# A two-helix minibinder on a DUF4097 protein

The binder covered a row of neighbouring strands and their adjoining loops on a DUF4097 domain-containing protein from Dermacoccaceae. This surface mixed long charged side chains with hydrophobic patches and glycine-bearing turns. All structures and effects on binding here are a prediction model's estimates, and none was measured.

Target: MRHEQFEAREPVELYVEIQGGSVHLDATGSTDVSVEIEGTHADEVLVEQRGRSLRVVAPRPRGLGGGREWAVDLRIRVPGDSDVIVQSGSAPVTQQGELRSMQCKAGSGHVVLDRVGRETLVDTGSGRITVAHLQGDARLRTGSGGVRAGRLDGEAIIATGSGDVSISDLLGELSFRAGSGSLSIERARGKVRGRTGSGDVSVGRLQHGEIDAKTGSGSVSVHVPEGTPVWTDVVSGRPVESTLPSAGEPAPGQDFVKLSARTGSGTVRLAPSESSDHHEHV

Starting binder: MSNLTEFQQLAKKMRELFDESDREIEELLEGDDGEDDAEKYARYGELMKEFIKKLDDLFEKFRQ

Co-folded model of the target and the binder:
Amino acid sequence: MRHEQFEAREPVELYVEIQGGSVHLDATGSTDVSVEIEGTHADEVLVEQRGRSLRVVAPRPRGLGGGREWAVDLRIRVPGDSDVIVQSGSAPVTQQGELRSMQCKAGSGHVVLDRVGRETLVDTGSGRITVAHLQGDARLRTGSGGVRAGRLDGEAIIATGSGDVSISDLLGELSFRAGSGSLSIERARGKVRGRTGSGDVSVGRLQHGEIDAKTGSGSVSVHVPEGTPVWTDVVSGRPVESTLPSAGEPAPGQDFVKLSARTGSGTVRLAPSESSDHHEHV
Amino acid sequence: MSNLTEFQQLAKKMRELFDESDREIEELLEGDDGEDDAEKYARYGELMKEFIKKLDDLFEKFRQ
Repeated sequence: MRHEQFEAREPVELYVEIQGGSVHLDATGSTDVSVEIEGTHADEVLVEQRGRSLRVVAPRPRGLGGGREWAVDLRIRVPGDSDVIVQSGSAPVTQQGELRSMQCKAGSGHVVLDRVGRETLVDTGSGRITVAHLQGDARLRTGSGGVRAGRLDGEAIIATGSGDVSISDLLGELSFRAGSGSLSIERARGKVRGRTGSGDVSVGRLQHGEIDAKTGSGSVSVHVPEGTPVWTDVVSGRPVESTLPSAGEPAPGQDFVKLSARTGSGTVRLAPSESSDHHEHV
Repeated sequence: MSNLTEFQQLAKKMRELFDESDREIEELLEGDDGEDDAEKYARYGELMKEFIKKLDDLFEKFRQ
């Protein structure tokens, strides 16, 4: 095991480049910075610090494909609120703690982020993207991997070719695009603009804001809490399945949701959210 | 480092592609020009394919 340790007086700017192996990033409450490296070629990893900047660059495998002998396992600790850039081939990237910003580019490697306070950009070819809490603006793109997000507070733009996107809590705004992937949101409190070629768009509980969903051949399903005033604008080639009353434009100051949906050959279902359960929370 | 500048440029260009795509889709589907729904959604499918291609090209530069 190769181990290098530094002291930082402030959050760092970390740059990591790796092909195969693994990356574990811990954003801690400590001012200590460390890089632990395991693997046959660990001694060939560049580790260079200049001021706030820290670079960790693994060697590229020689020949075609990445031999497993060239894989390295990186474990890096940085102060919380650091800025991080990672470029990975097949190595999964796992991050814990709170970063200020994150930019990650991966091929087939999966990307798992915990908390990011400002900007997040993630691009994968086939790797999955999982994020727990993104507070600022987010840009997430994958060719065929899926995206799972716990909570999104800021402006999010998410695109996939064929992977599905699931979000538990959307507090900010979402723009979604997919060729054939579907969008599922458990709870939304902001604006949702979703477009997919043949996937579905589903929102389990739209408490505030609006949704504008369009799909070519998929279906749209939106649930709204009972008692919420609703304005609808729905166009479908099939009969709309709605148990929500349509109202005119919202009154000034009224808590009111707007539902717009278009599908070419799928269905549109609009319904109240399910009743509360025994552990209702206020 | 030049990577931070590329990040900011990429994020802006992605937003621009989304905005442009939204305008194209809204003009297509909400236009009242007499086209039938089957033709509109066939063209919608092509617009979505074109958007994904443009986005792939943008991120190919980012992946370098």

Each round edited the working design, the best so far, and was compared with it. Edits always refer to the 64-residue binder, and residue numbers above 64 belong to the target.

## Helix 1 and the central strands

Round 1 made A11V, R15A and F51N, and the model judged the result much less likely to bind. V11 packed against the target's R139 but lacked the backbone hydrogen bond of A11. A15 gave up the salt bridge to E155 and only grazed I157, while N51 on helix 2 lost the packing on R177. Any of these losses could have contributed.

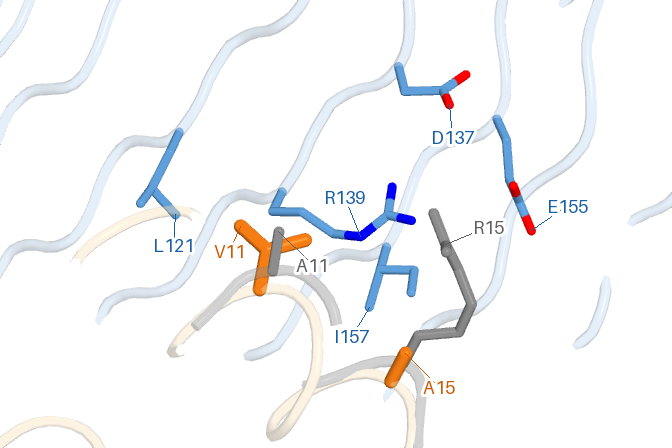
R15A and A11V near the target's R139, E155 and I157, with old side chains gray, new ones orange and target residues blue. Dashes in these pictures mark polar contacts in a single prediction; the description keeps to bonds found in a majority of the models.

Round 2, with F7L, R15Y and F18V, was far less likely to bind, by the model. No reliable pose emerged. The binder's F18 had spread over I157, A159, S175, F176 and R177, an area valine is probably too small to cover. The packing of F7 around L121 and the salt bridge of R15 were at stake too.

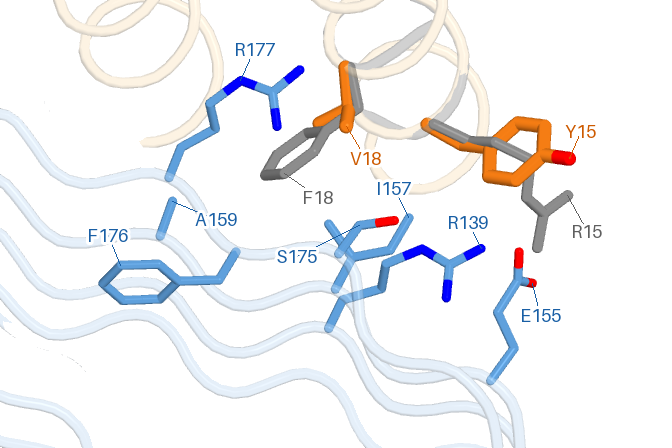
F18V and R15Y laid onto the earlier pose, near the target's E155, I157 and R177.

## Backbone contacts and charged strands

In round 3, Y44I, F62N and R63K left the binder much less likely to bind in the model. Y44, on helix 2, had hydrogen-bonded to the backbone of T196 and K214 and packed along that stretch. Isoleucine, shorter and without a hydroxyl, hardly reached it. Near the C-terminus, N62 kept a backbone bond to K105 but lost L121, and K63 only brushed K105.

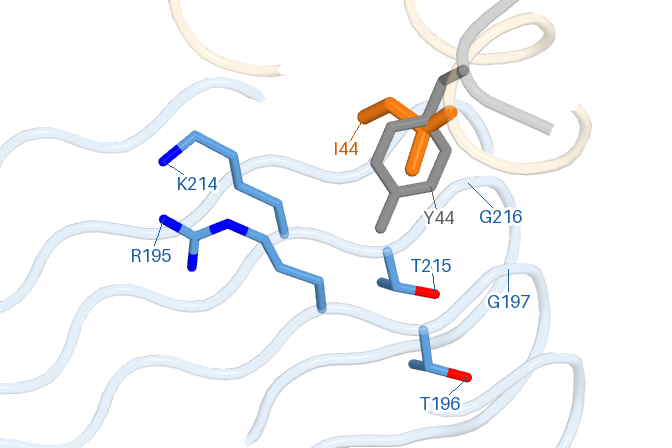
Y44I beside the target's T196, K214 and G216.

Round 4 brought F18E, E26P and Q64N, predicted to be far less likely to bind. The pose shifted. E18 left the I157 patch and paired with R141, close to the like charge of D123. P26 lost the salt bridge to R195 and, as a proline, may have strained helix 1. Position 64 had no steady contact in either form.

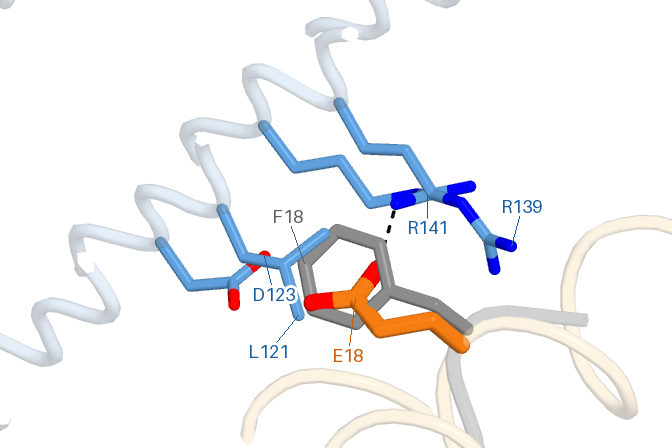
F18E near the target's D123 and R141, with the old binder laid onto the new pose.

Round 5 combined F7D, R15K and Y41F, and the model again found binding much less likely. It could not place the binder with confidence. Aspartate put a charge where F7 had packed on Q103, E119 and L121, and acidic E119 might repel it. The other edits were milder, keeping the charge at 15 and the ring that had rested on T263 and G264.

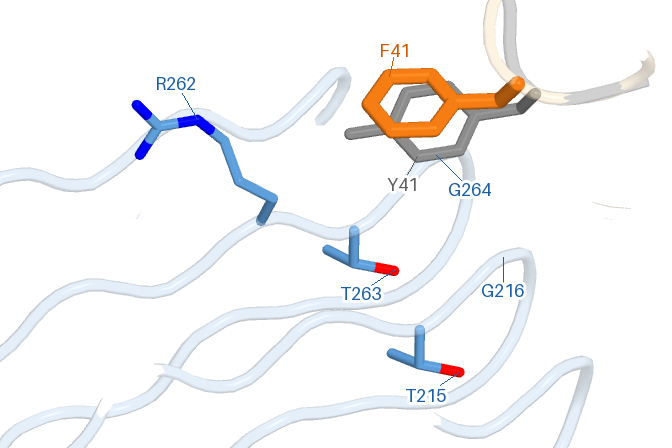
Y41F laid onto the earlier pose, by the target's T263 and G264.

## The N-terminal end and the face of helix 2

With L4W, F7N and I52F, round 6 was more likely to bind, by the model. L4 had only grazed I85, whereas W4 covered D83, V84, I85 and Q103. N7 hydrogen-bonded to Q103 and still packed on L121. F52 lay across T160, G161, R177, A178 and G179, a patch I52 had scarcely reached. Glycine and alanine leave backbone exposed, which plausibly suits a flat ring. All three edits entered the working design, their separate shares unknown.

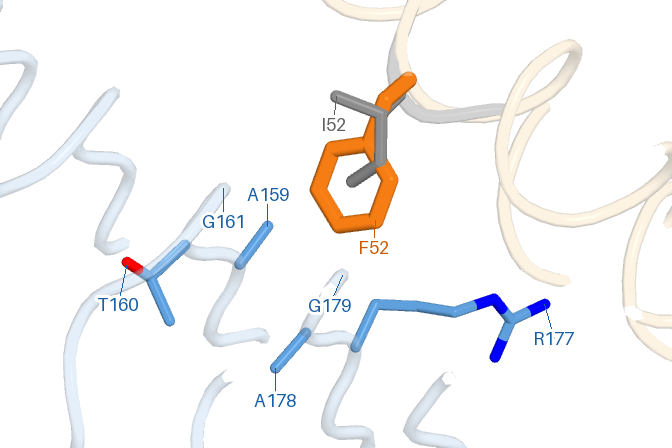
I52F over the target's T160, G161, A178 and G179.

Round 7 tried S21F, E30Q and F59L, which the model rated far less likely to bind. No pose was dependable. Phenylalanine could not make the hydrogen bond from S21 to R177 and may have crowded it. Q30 lacked the charge that had paired with K214, and L59 lacked the ring that had packed on D123 and R141.

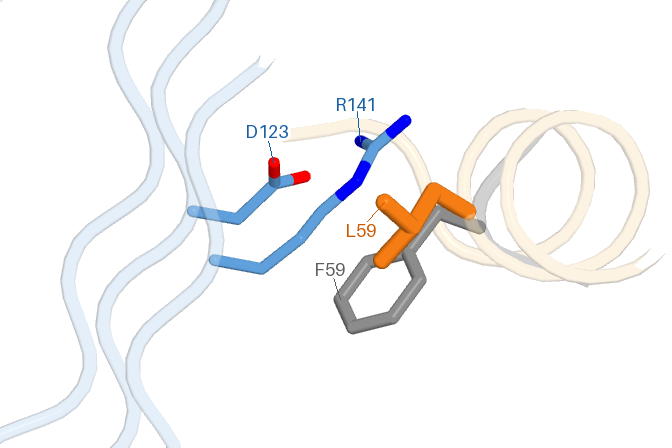
F59L laid onto the earlier pose, beside the target's D123 and R141.

R15I, F52I and F59Y made up round 8, much less likely to bind by prediction. The pose was again uncertain. I15 could not pair with E155, I52 undid the new aromatic cover, and Y59 added a hydroxyl to the ring by D123. The starting design had docked with I52, so that reversal alone seemed an incomplete explanation.

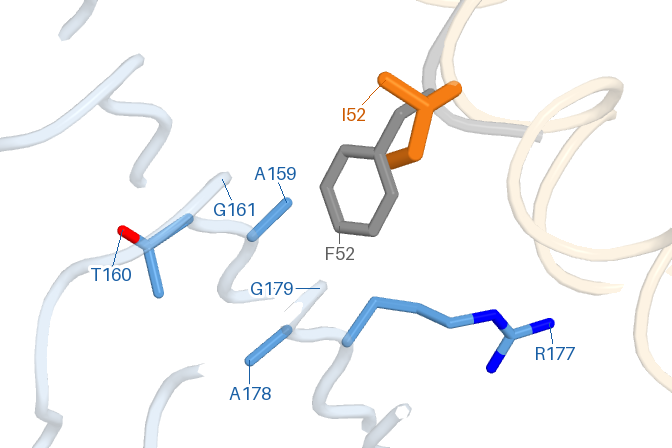
F52I laid onto the earlier pose, over the target's T160 and G179.

## Along both helices toward K214 and T263

Round 9 introduced A11L, E30M and Y44F and came out less likely to bind in the model. L11 packed on L121 and R139 without the backbone bond of A11. M30 traded the K214 salt bridge for packing on R262, although the binder's E26 picked up K214. F44 kept the tyrosine's packing but lost its backbone hydrogen bonds. The added hydrophobic contact apparently did not repay the polar losses.

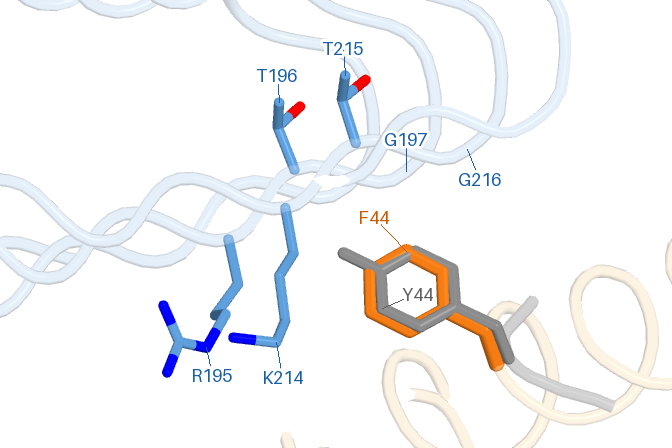
Y44F against the target's T196, K214 and T215.

For round 10, N7L, E26Q and F52I, the model made binding far less likely. It offered no trustworthy pose. Leucine could not reproduce the hydrogen bond from N7 to Q103, Q26 removed the charge facing R195, and position 52 again lost its ring.

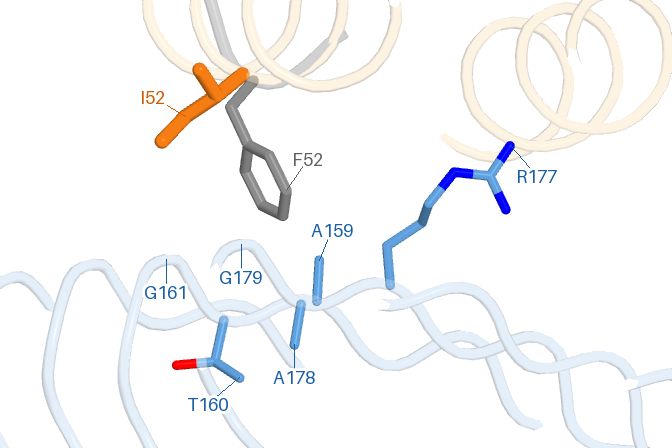
F52I laid onto the earlier pose, near the target's R177, A178 and G179.

Round 11 carried N7F, Y41L and F51L, also predicted to be much less likely to bind. The binder had no settled placement. The edits removed the Q103 hydrogen bond and the rings against T263 and R177. F7 had been tolerated in the starting design, and the contacts did not single out a cause.

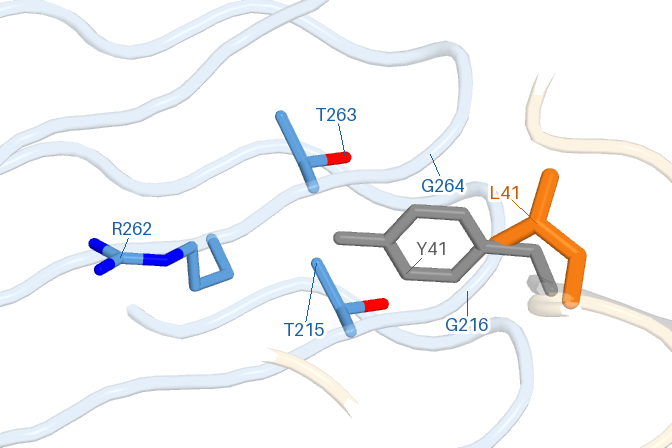
Y41L laid onto the earlier pose, by the target's T263 and G264.

Round 12, with L29F, Y41N and F51L, was about as likely to bind as the working design, by the model. Its pose was different. Position 29 moved from K214 to R177, position 51 moved from R177 to R141, and N41 made no steady contact. The tie therefore said little about these edits in the original pose, and they were not kept.

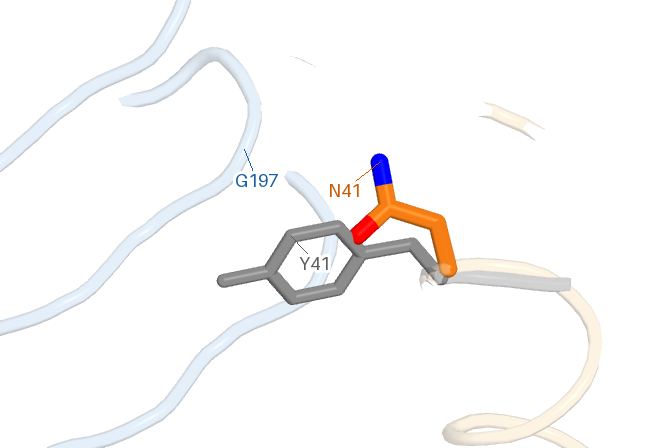
Y41N near the target's G197, with the old binder laid onto the new pose.

After L10Q, F18M and E30F in round 13, the model considered the binder far less likely to bind. Q10, replacing a leucine that just touched L121, hydrogen-bonded to K105. M18 kept I157, S175 and R177 but lost A159 and F176, suggesting that a flexible chain covered this patch less well than a ring. F30 gave up the K214 salt bridge for packing on R262.

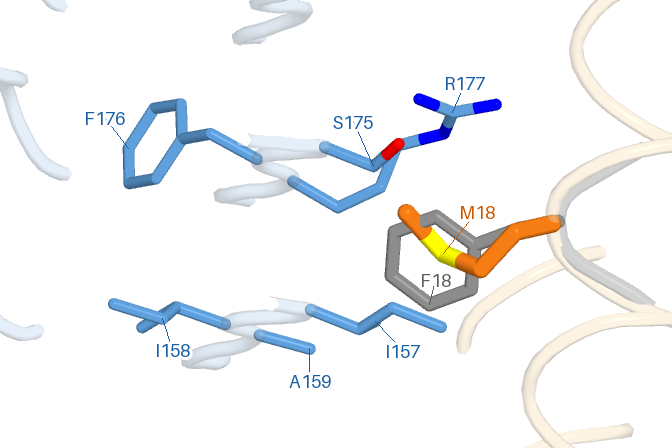
F18M over the target's I157, A159, F176 and R177.

## The rim of the interface

Round 14 made N3K, R15K and D37Y, and the design was more likely to bind, by the model. K3, like N3, touched the target only lightly. K15 held E155 and I157 without the close approach of arginine to positive R139. Y37, where aspartate had made no steady contact, hydrogen-bonded to the backbone of G237 and T263 and packed on G237 and G264. This added anchor plausibly helped, though no edit was isolated. R15K had also appeared in round 5, so it did not ensure a gain. All three joined the working design.

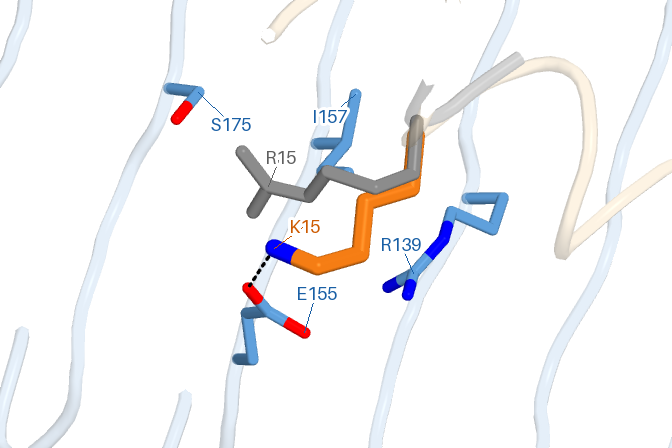
R15K among the target's R139, E155 and I157.

Round 15 applied K15L, F59R and R63Y, leaving binding much less likely in the model. The pose shifted, and L15 lost both E155 and I157. R59 kept D123 but left R141, perhaps through charge repulsion. Y63 lost the backbone bond to K105, and the binder's M14 came away from R139 and I157.

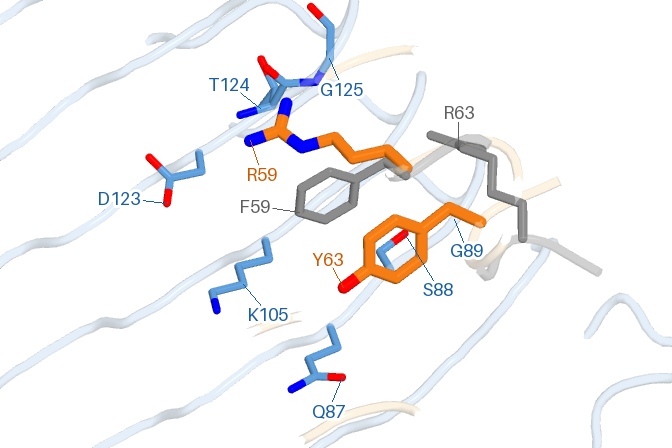
R63Y and F59R near the target's K105 and D123, with the old binder laid onto the new pose.

Round 16 tested M14Y, Y37I and R63Q, which the model found less likely to bind. Y14 left R139 and I157 for L121 and a hydrogen bond to D123. I37 lost the tyrosine's backbone bonds and only skimmed G264, and Q63 loosened its hold on K105. New hydrogen bonds from the binder's K3 and N7 apparently did not compensate.

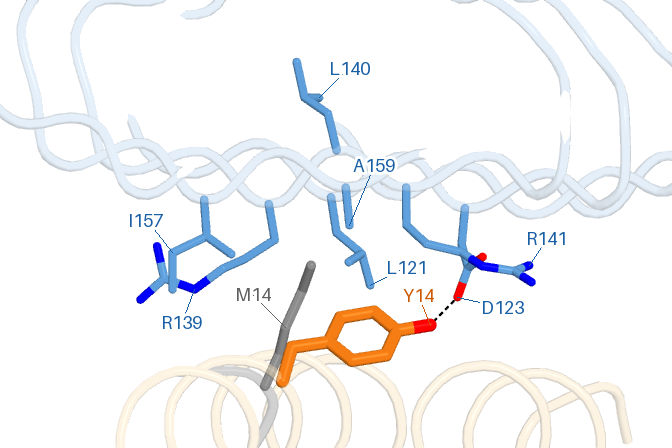
M14Y among the target's L121, D123, R139 and I157.

## What the target wants

The best design came from round 14 and carried N3K, L4W, F7N, R15K, D37Y and I52F. It had a confidently modelled interface and was predicted to be more likely to bind than the start.

Final binder: MSKWTENQQLAKKMKELFDESDREIEELLEGDDGEDYAEKYARYGELMKEFFKKLDDLFEKFRQ

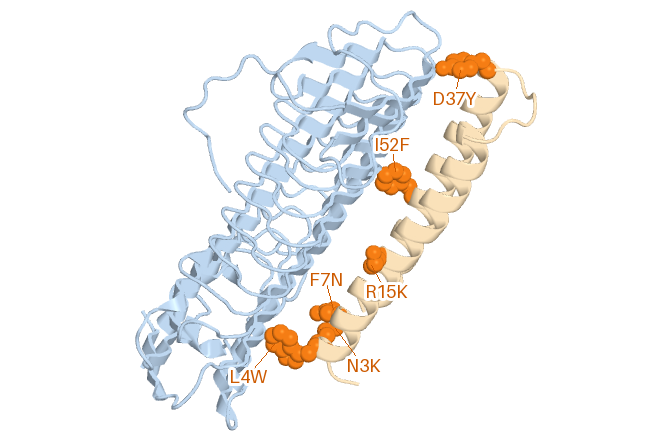
The final complex, with the target pale blue, the binder pale orange and the side chains changed from the start as orange spheres.

Because edits came in groups, each preference is an inference. The predictions favored aromatic rings on the broad patches: binder W4 over I85, F18 over I157 and A159, F52 by G179, and F59 against R141. They also favored tyrosines at 37 and 44, whose hydroxyls could reach exposed target backbone.

Among polar contacts, they favored asparagine at binder position 7 for Q103, a positive side chain at 15 for E155, acids at 26 and 30 for R195 and K214, and arginine at 63 against K105. The binder's D22, never edited, paired with R177, R193 and R195. The predictions disfavored designs that enlarged A11, removed the ring at 18, 52 or 59, or exchanged these salt bridges and backbone hydrogen bonds for hydrophobic bulk.